# Nanobody variants against a Eubacteriales alpha/beta fold hydrolase

Target, an alpha/beta fold hydrolase from Eubacteriales: MYKGYAIKNSMEINYIDNQILDSQKIPLVICPGLSEECTDYESIIKTLSDRRCVALSFRGRGNSSNADDGYTLEKHIEDIELVANDLRLNKFCLMGYSRGVSYALGYAISNLNKIRGLIVGEYPAEHKNMNKGWAKEQMDVYNRHDLSVSITYDVLKNIEIDSKYKDFSTDLNKVKCPTLILKGEKEDTLLSKCDISKYINNLGSKSIRIEKFSNSGHDIMTSELFQMILSIKNFLNYIDSTNL

Starting nanobody, numbered sequentially like the target: EVQLVESGGGLVQPGGSLRLSCAASGRTSGIYYEAWFRQAPGQEREFVAGIEVSSGAPLYADSVRGRFTNSRDNSKNTLYLQMNSLRAEDTAVYYCAAFLPGRFGGRSLRLSDLYWGQGTLVTVSS

Predicted complex (target, then binder):
Amino acid sequence: MYKGYAIKNSMEINYIDNQILDSQKIPLVICPGLSEECTDYESIIKTLSDRRCVALSFRGRGNSSNADDGYTLEKHIEDIELVANDLRLNKFCLMGYSRGVSYALGYAISNLNKIRGLIVGEYPAEHKNMNKGWAKEQMDVYNRHDLSVSITYDVLKNIEIDSKYKDFSTDLNKVKCPTLILKGEKEDTLLSKCDISKYINNLGSKSIRIEKFSNSGHDIMTSELFQMILSIKNFLNYIDSTNL
Amino acid sequence: EVQLVESGGGLVQPGGSLRLSCAASGRTSGIYYEAWFRQAPGQEREFVAGIEVSSGAPLYADSVRGRFTNSRDNSKNTLYLQMNSLRAEDTAVYYCAAFLPGRFGGRSLRLSDLYWGQGTLVTVSS
């Protein structure tokens, strides 16, 4: 597992890369959730050993730089672009999980010619803003559950301040690539029936798969990891077969 | 804590078969995934096969699909790998791994957070 940095000015964006460079199969780029970092995807990347897989750590997470120029949706999209350009990835599949879906959607809508497939992990077609006090509440949750996360209070506070709501449903018709939606079925899922309907009705894609995970809520990776990986592999193999 | 002990490695000719076992002991009730990884000399450790403990749902690396079968006896807390049609490139040390809730408060999907056995050597040679 190669650990690298994509650098622009003072920003260093850390990523992990399995460096499967001799594969003709479509590469995968993974956008982690709010408090996650690239190493949280090591087991997933190790099981996807037939193609190049990359996961990044967004600004302020893991070994990536803290930003002095903001934590907006647009700045997170720039992090994806920085990694893709550093690795010279011109055609790939993009996956987001949880809040990482917001960043992945924003990137995909602005880079339609590069995205051959889209994987949506447990998040609606939107970028959510945060209420005042959210950063403190989130840090209290991490502390109360004894969770070891790299994200600091200062980064959470900047995300709270800089996050402005965006509804992607009006731009989804531009996304024409095959799309896989990963949905947990338990009470803490972040994808309602209405959210699924918004994806189905607004995506310009002719191929939309919805995989439902009956033993999972929001965190499919903890409860049904191998079933999720199988769904992802099957989707990626489908894209390989149609990319000829 | 969880302890994993692999067995069943050995020398076998190409086309032959071996069955590996991984016995889990200790606090095994928290294991939700188990997997086989292997490491050839000079190579990184690679995924071979995995299983979800509760459902028995398997996952296989492409290099072993159709040749290897992963199974688990839940009453014995023992993971098995049936390896058929063995090839020279299957020569490696085979490790068992267990996925538990993170003992340091994190998700146990980082390779360093998994519980590992000591490994068992499989040599495929004529």

All structures and binding outcomes here are computed predictions, with no experimental measurement behind them.

## The CDR1 and CDR2 surface

Relative to the starting sequence, Y33F/E52R/A57L greatly weakens the predicted association and leaves no reliable binding geometry. In the parent sequence, binder Y33 hydrogen-bonds to the backbone of target S223, E224 and L225, while binder E52 and A57 only graze the target. Phenylalanine lacks the hydroxyl for those bonds, a plausible but unisolated cause.

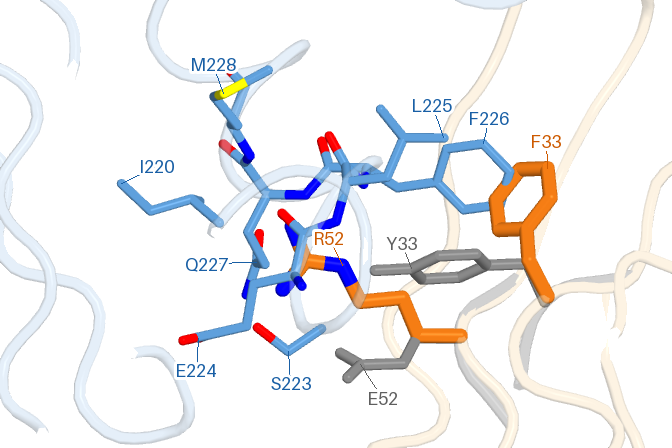
Y33F and E52R overlaid on the parent pose near target S223 to Q227, with old side chains gray, new ones orange and target residues blue. Throughout, dashed lines are the polar contacts of just the one model drawn; the text counts only contacts that most of the models share.

## CDR3 at the helix around target S43

The outcome of L111Q is a large predicted loss of binding, with no dependable placement of the nanobody. The parent's leucine rests against target S43 and K46, and its backbone hydrogen-bonds to target E42. Polar glutamine probably covers this surface less well.

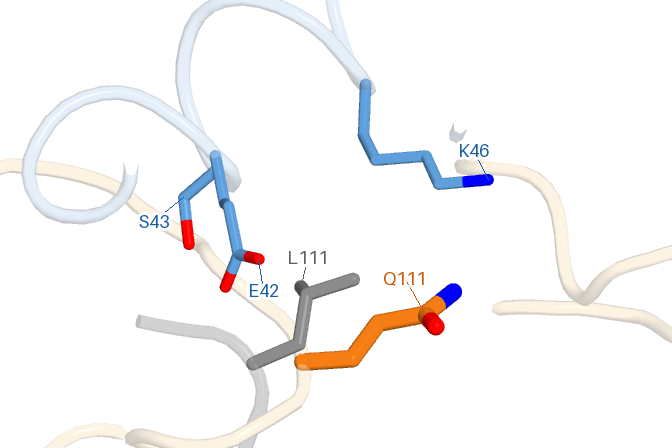
L111Q overlaid on the parent pose beside target E42, S43 and K46.

Consider L111H at the same position. It severely hurts predicted binding and also leaves the pose uncertain. Two differently shaped polar replacements suggest a preference for an aliphatic side chain against target S43 and the hydrocarbon stem of K46.

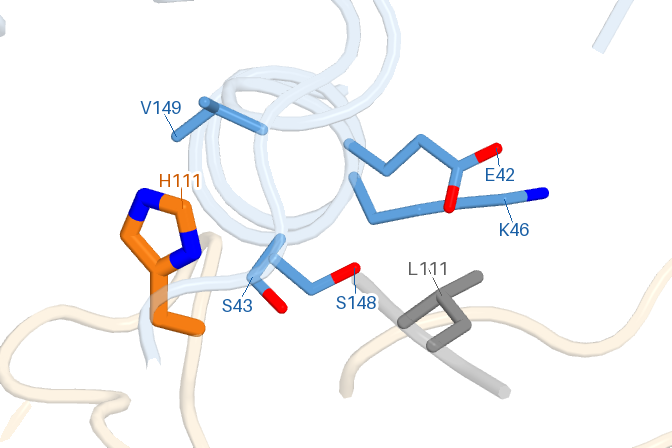
L111H overlaid on the parent pose near target E42, S43 and K46.

R110L/L111S/L114A makes predicted binding much weaker, and no convincing complex emerges. Leucine cannot reproduce the salt bridges from binder R110 to target E37 and D40, and serine shortens position 111. Binder L114 only brushes target S43, so the other two changes are likelier causes.

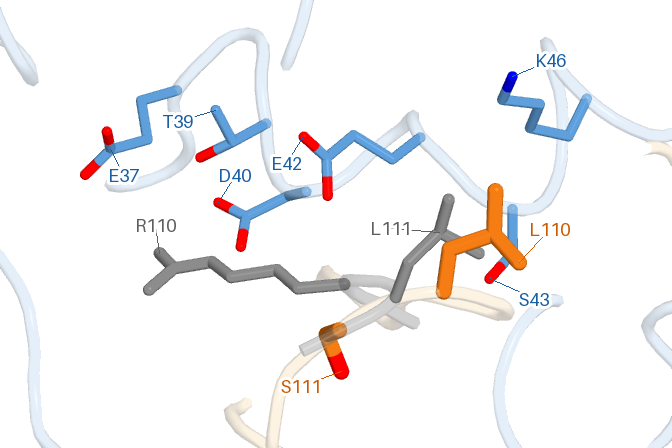
R110L and L111S overlaid on the parent pose near target E37, D40, S43 and K46.

## Contacts around target L225 and F226

When introduced into this binder, G50P sharply impairs predicted binding and leaves its placement unresolved. The CDR2 glycine has only marginal contact with target F226, which explains little. Proline may crowd that ring or distort the nanobody's backbone.

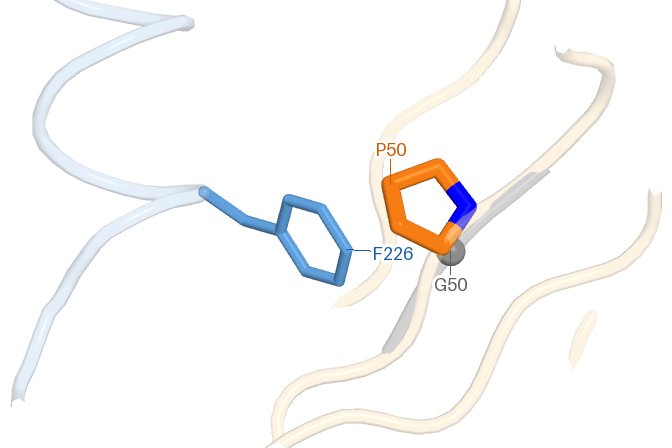
G50P overlaid on the parent pose beside target F226.

Bearing L109Q, the binder is predicted to bind far less strongly, without a trustworthy pose. In the parent, this CDR3 residue hydrogen-bonds through its backbone to target S43 and sets its side chain against target M221 and L225. An amide probably suits those nonpolar neighbours poorly.

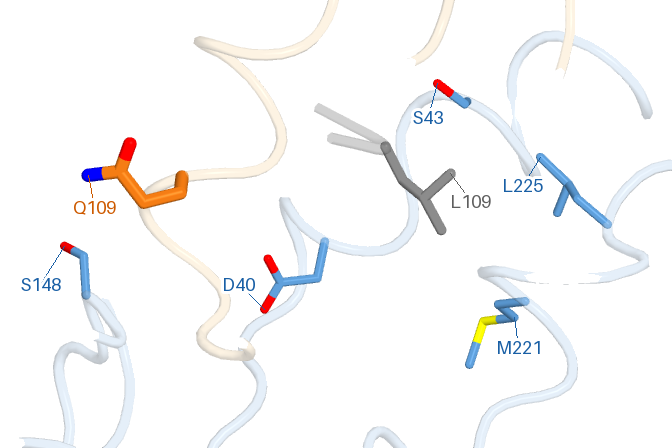
L109Q overlaid on the parent pose near target S43, M221 and L225.

Relative to the parent sequence, A57S/L59W/F99Q greatly weakens the modelled association, and the pose is unreliable. Binder L59 originally lies against target T47, F226, I229 and L230, binder F99 meets target L225, and A57 skims target Q227. Extra bulk at 59 or polarity at 99 could disturb these largely hydrophobic contacts.

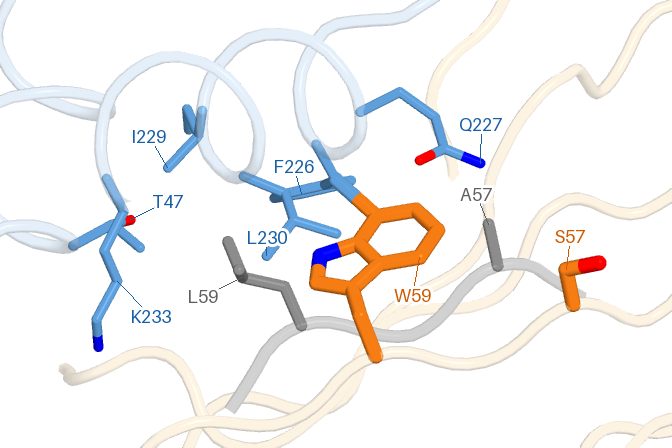
L59W and A57S with target T47, F226, Q227, I229 and L230.

The outcome of L59W/F104S/L109Q is a predicted loss of binding, though a smaller one. Binder W59 keeps the leucine's partners and reaches target K233. Binder Q109 retains its contacts and adds a hydrogen bond to the target M221 backbone, so glutamine can be accommodated. However, binder Y33 loses its bonds to target E224 and L225, and binder R107 loses its salt bridge to target D219. Position 104 makes no persistent contact before or after, although F104S might soften the effect of the other changes.

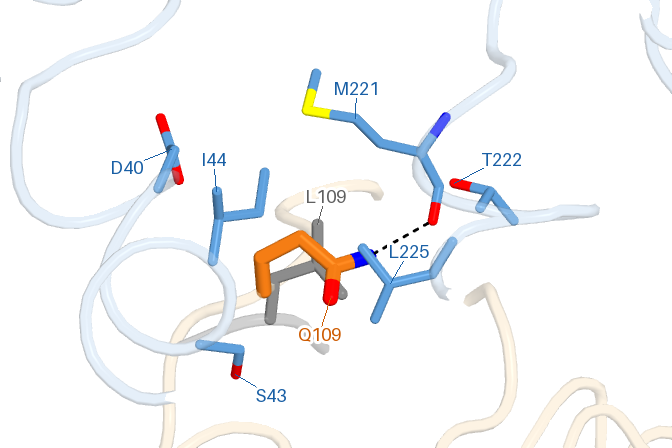
L109Q with target S43, M221 and L225.

## CDR3 near target D146 to S148, and neighbouring contacts

Consider F104G alone. It helps predicted binding and is carried forward in the new parent sequence. The phenylalanine has no lasting target contact, whereas glycine lightly touches the target loop of D146, L147 and S148. Binder E52 also settles against target F226, and binder R110 gains a hydrogen bond to target T39. A small, flexible residue may let CDR3 seat more closely.

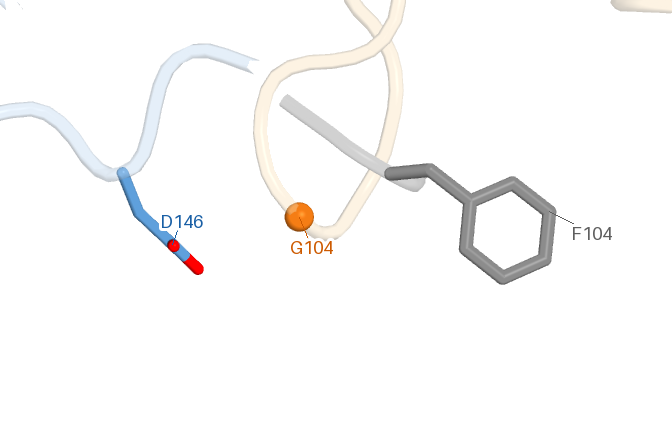
F104G beside target D146.

G105A makes predicted binding much weaker than that of the new parent. Both glycine and alanine just reach target L147, so the contacts do not explain the loss. The binder loop may need a backbone conformation that favors glycine.

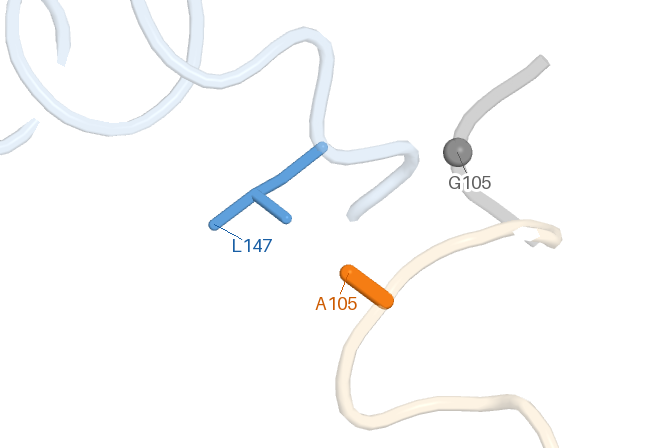
G105A beside target L147, with the parent overlaid on the variant's pose.

When introduced into this binder, Y32H/G50E/F99P severely impairs predicted binding, leaving no credible pose. In the parent, binder Y32 leans on target T222, G50 grazes target F226, and F99 now lacks a stable contact. Charge beside that aromatic target residue, or proline at the base of CDR3, could be responsible.

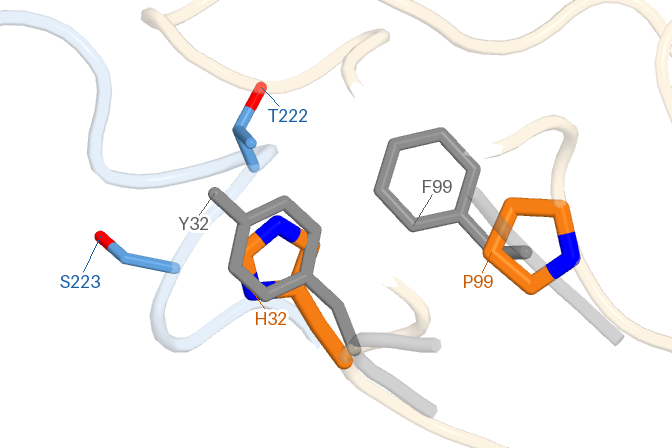
Y32H and F99P overlaid on the parent pose near target T222 and S223.

Bearing E52S/G105L/R107F, the binder is predicted to bind much less strongly. Binder F107 exchanges a salt bridge with target E36 for contact with target M221 and T222. Serine at 52 reduces close contact with target E224, F226 and Q227 to a light touch on the latter two, although binder S55 gains a hydrogen bond to Q227. Binder L105 still only grazes target L147. Given the G105A result, losing that glycine may be enough to account for the decline.

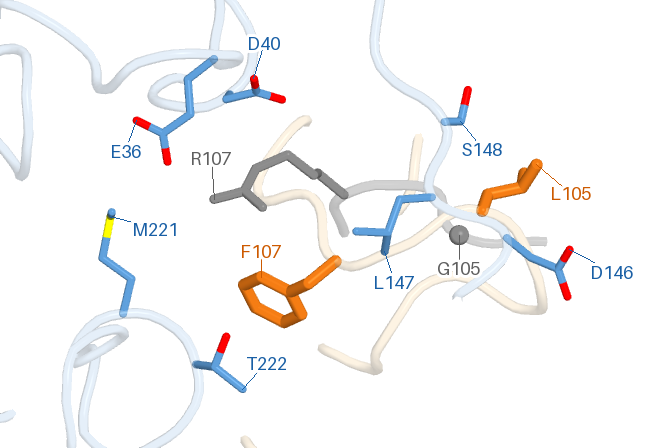
R107F and G105L with target E36, L147, M221 and T222.

Relative to the parent sequence, L109G greatly weakens the predicted association, and the complex cannot be placed reliably. Glycine could still form backbone bonds to target S43 but has no side chain to cover target M221 and L225. Together with L109Q, this suggests that nonpolar bulk matters here.

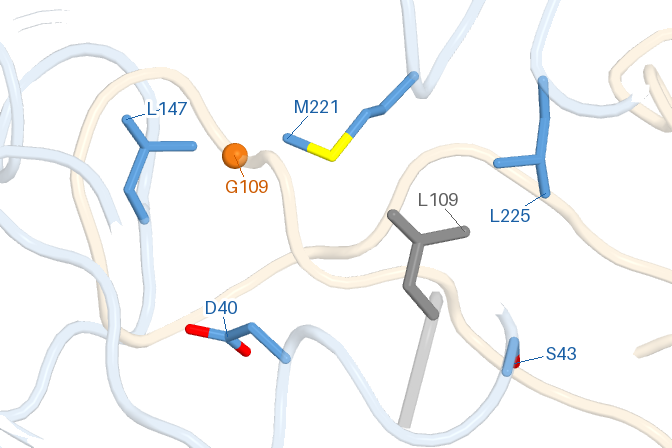
L109G overlaid on the parent pose near target S43, M221 and L225.

The outcome of G104P is a large predicted loss of binding. The light contact with target D146, L147 and S148 disappears. Proline restricts the backbone and lacks an amide hydrogen, so it may prevent the approach that glycine allows.

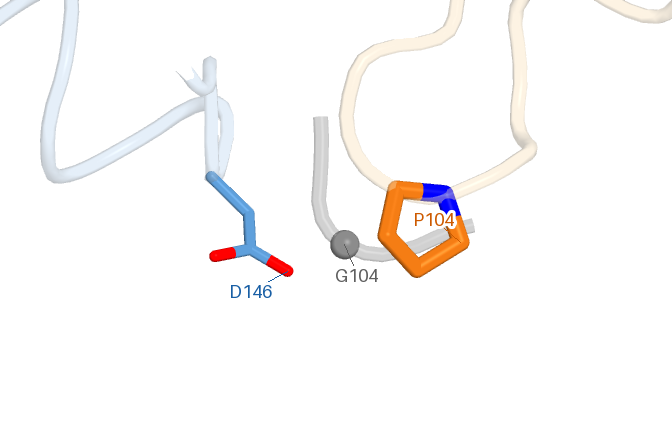
G104P beside target D146.

Consider A57L/G105H/L114Q. It badly hurts predicted binding and yields no dependable pose. In the parent, binder A57 sits against target Q227, while binder G105 and L114 skim target L147 and S43, respectively. The changes are not separated, but the result again fits a need for glycine at 105.

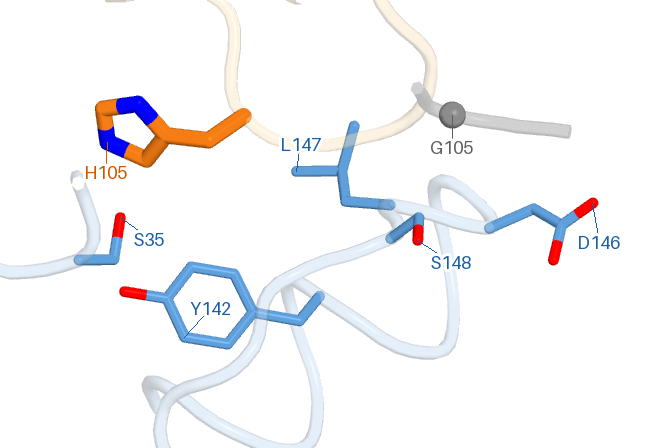
G105H overlaid on the parent pose near target D146, L147 and S148.

Y32L/A57T/R107L makes predicted binding much stronger, and all three changes are kept. Binder L107 gives up the salt bridge with target E36, rests against target T222 and hydrogen-bonds to it through the backbone. Binder L32 touches T222 more lightly than tyrosine does, and binder T57 only brushes target F226 and Q227. Framework F37 gains contact with target K46, while binder E52 loses its close contact with target F226 and binder R110 its bond to target T39. Closer seating at T222 may contribute, but no single change can be credited.

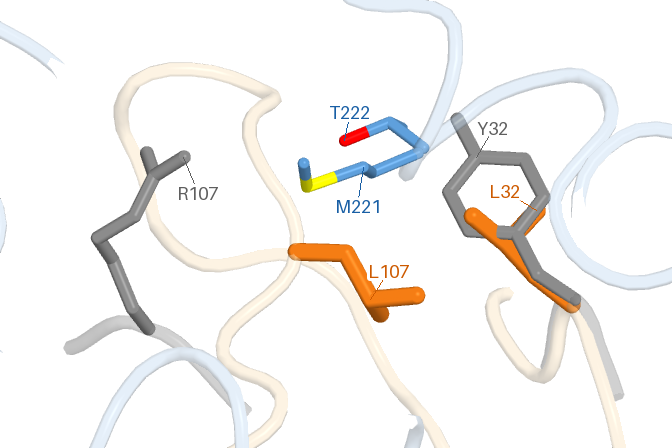
R107L and Y32L at target M221 and T222, with the parent overlaid on the variant's pose.

## The resulting interface

The best design carries Y32L/A57T/F104G/R107L. It has a confidently modelled interface and is predicted to bind much more strongly than the starting nanobody.

Its sequence is: EVQLVESGGGLVQPGGSLRLSCAASGRTSGILYEAWFRQAPGQEREFVAGIEVSSGTPLYADSVRGRFTNSRDNSKNTLYLQMNSLRAEDTAVYYCAAFLPGRGGGLSLRLSDLYWGQGTLVTVSS

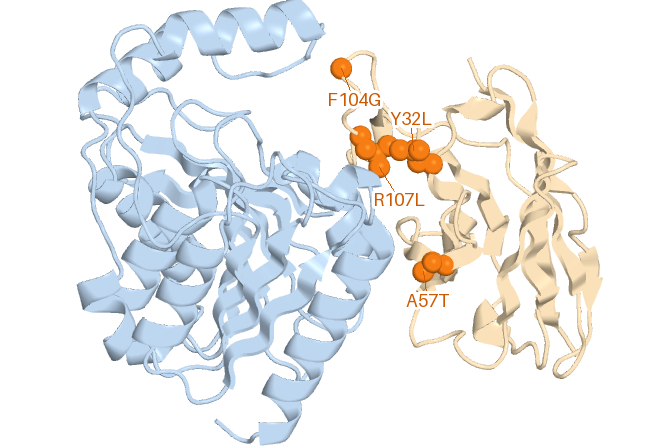
The whole final complex, with the target pale blue, the binder pale orange and side chains that differ from the start as orange spheres.

The predictions favor nonpolar coverage of the target's helical surface, supported by backbone hydrogen bonds. Leucine suits binder 109, against target I44, M221 and L225, and binder 111, against target E42 and K46. Binder L59 covers target T47, F226, I229 and L230, and Y33 hydrogen-bonds to the target backbone from T222 to L225. Binder R110 pairs with acidic target E37 and D40, while framework E44 and D62 pair with target K46 and K233. Positions 33, 59 and 110 are changed only in combinations, and the framework pairs not at all, so their importance is inferred.

Near target H145 to S148, the predictions favor glycine at binder 104 and 105, with G104 forming a backbone hydrogen bond to H145 in the final model. Leucine at 107 is favored together with L32 and T57. The changes to avoid are polar residues at 109 or 111, removal of the side chain at 109, proline at 50 or 104, and added bulk at 105.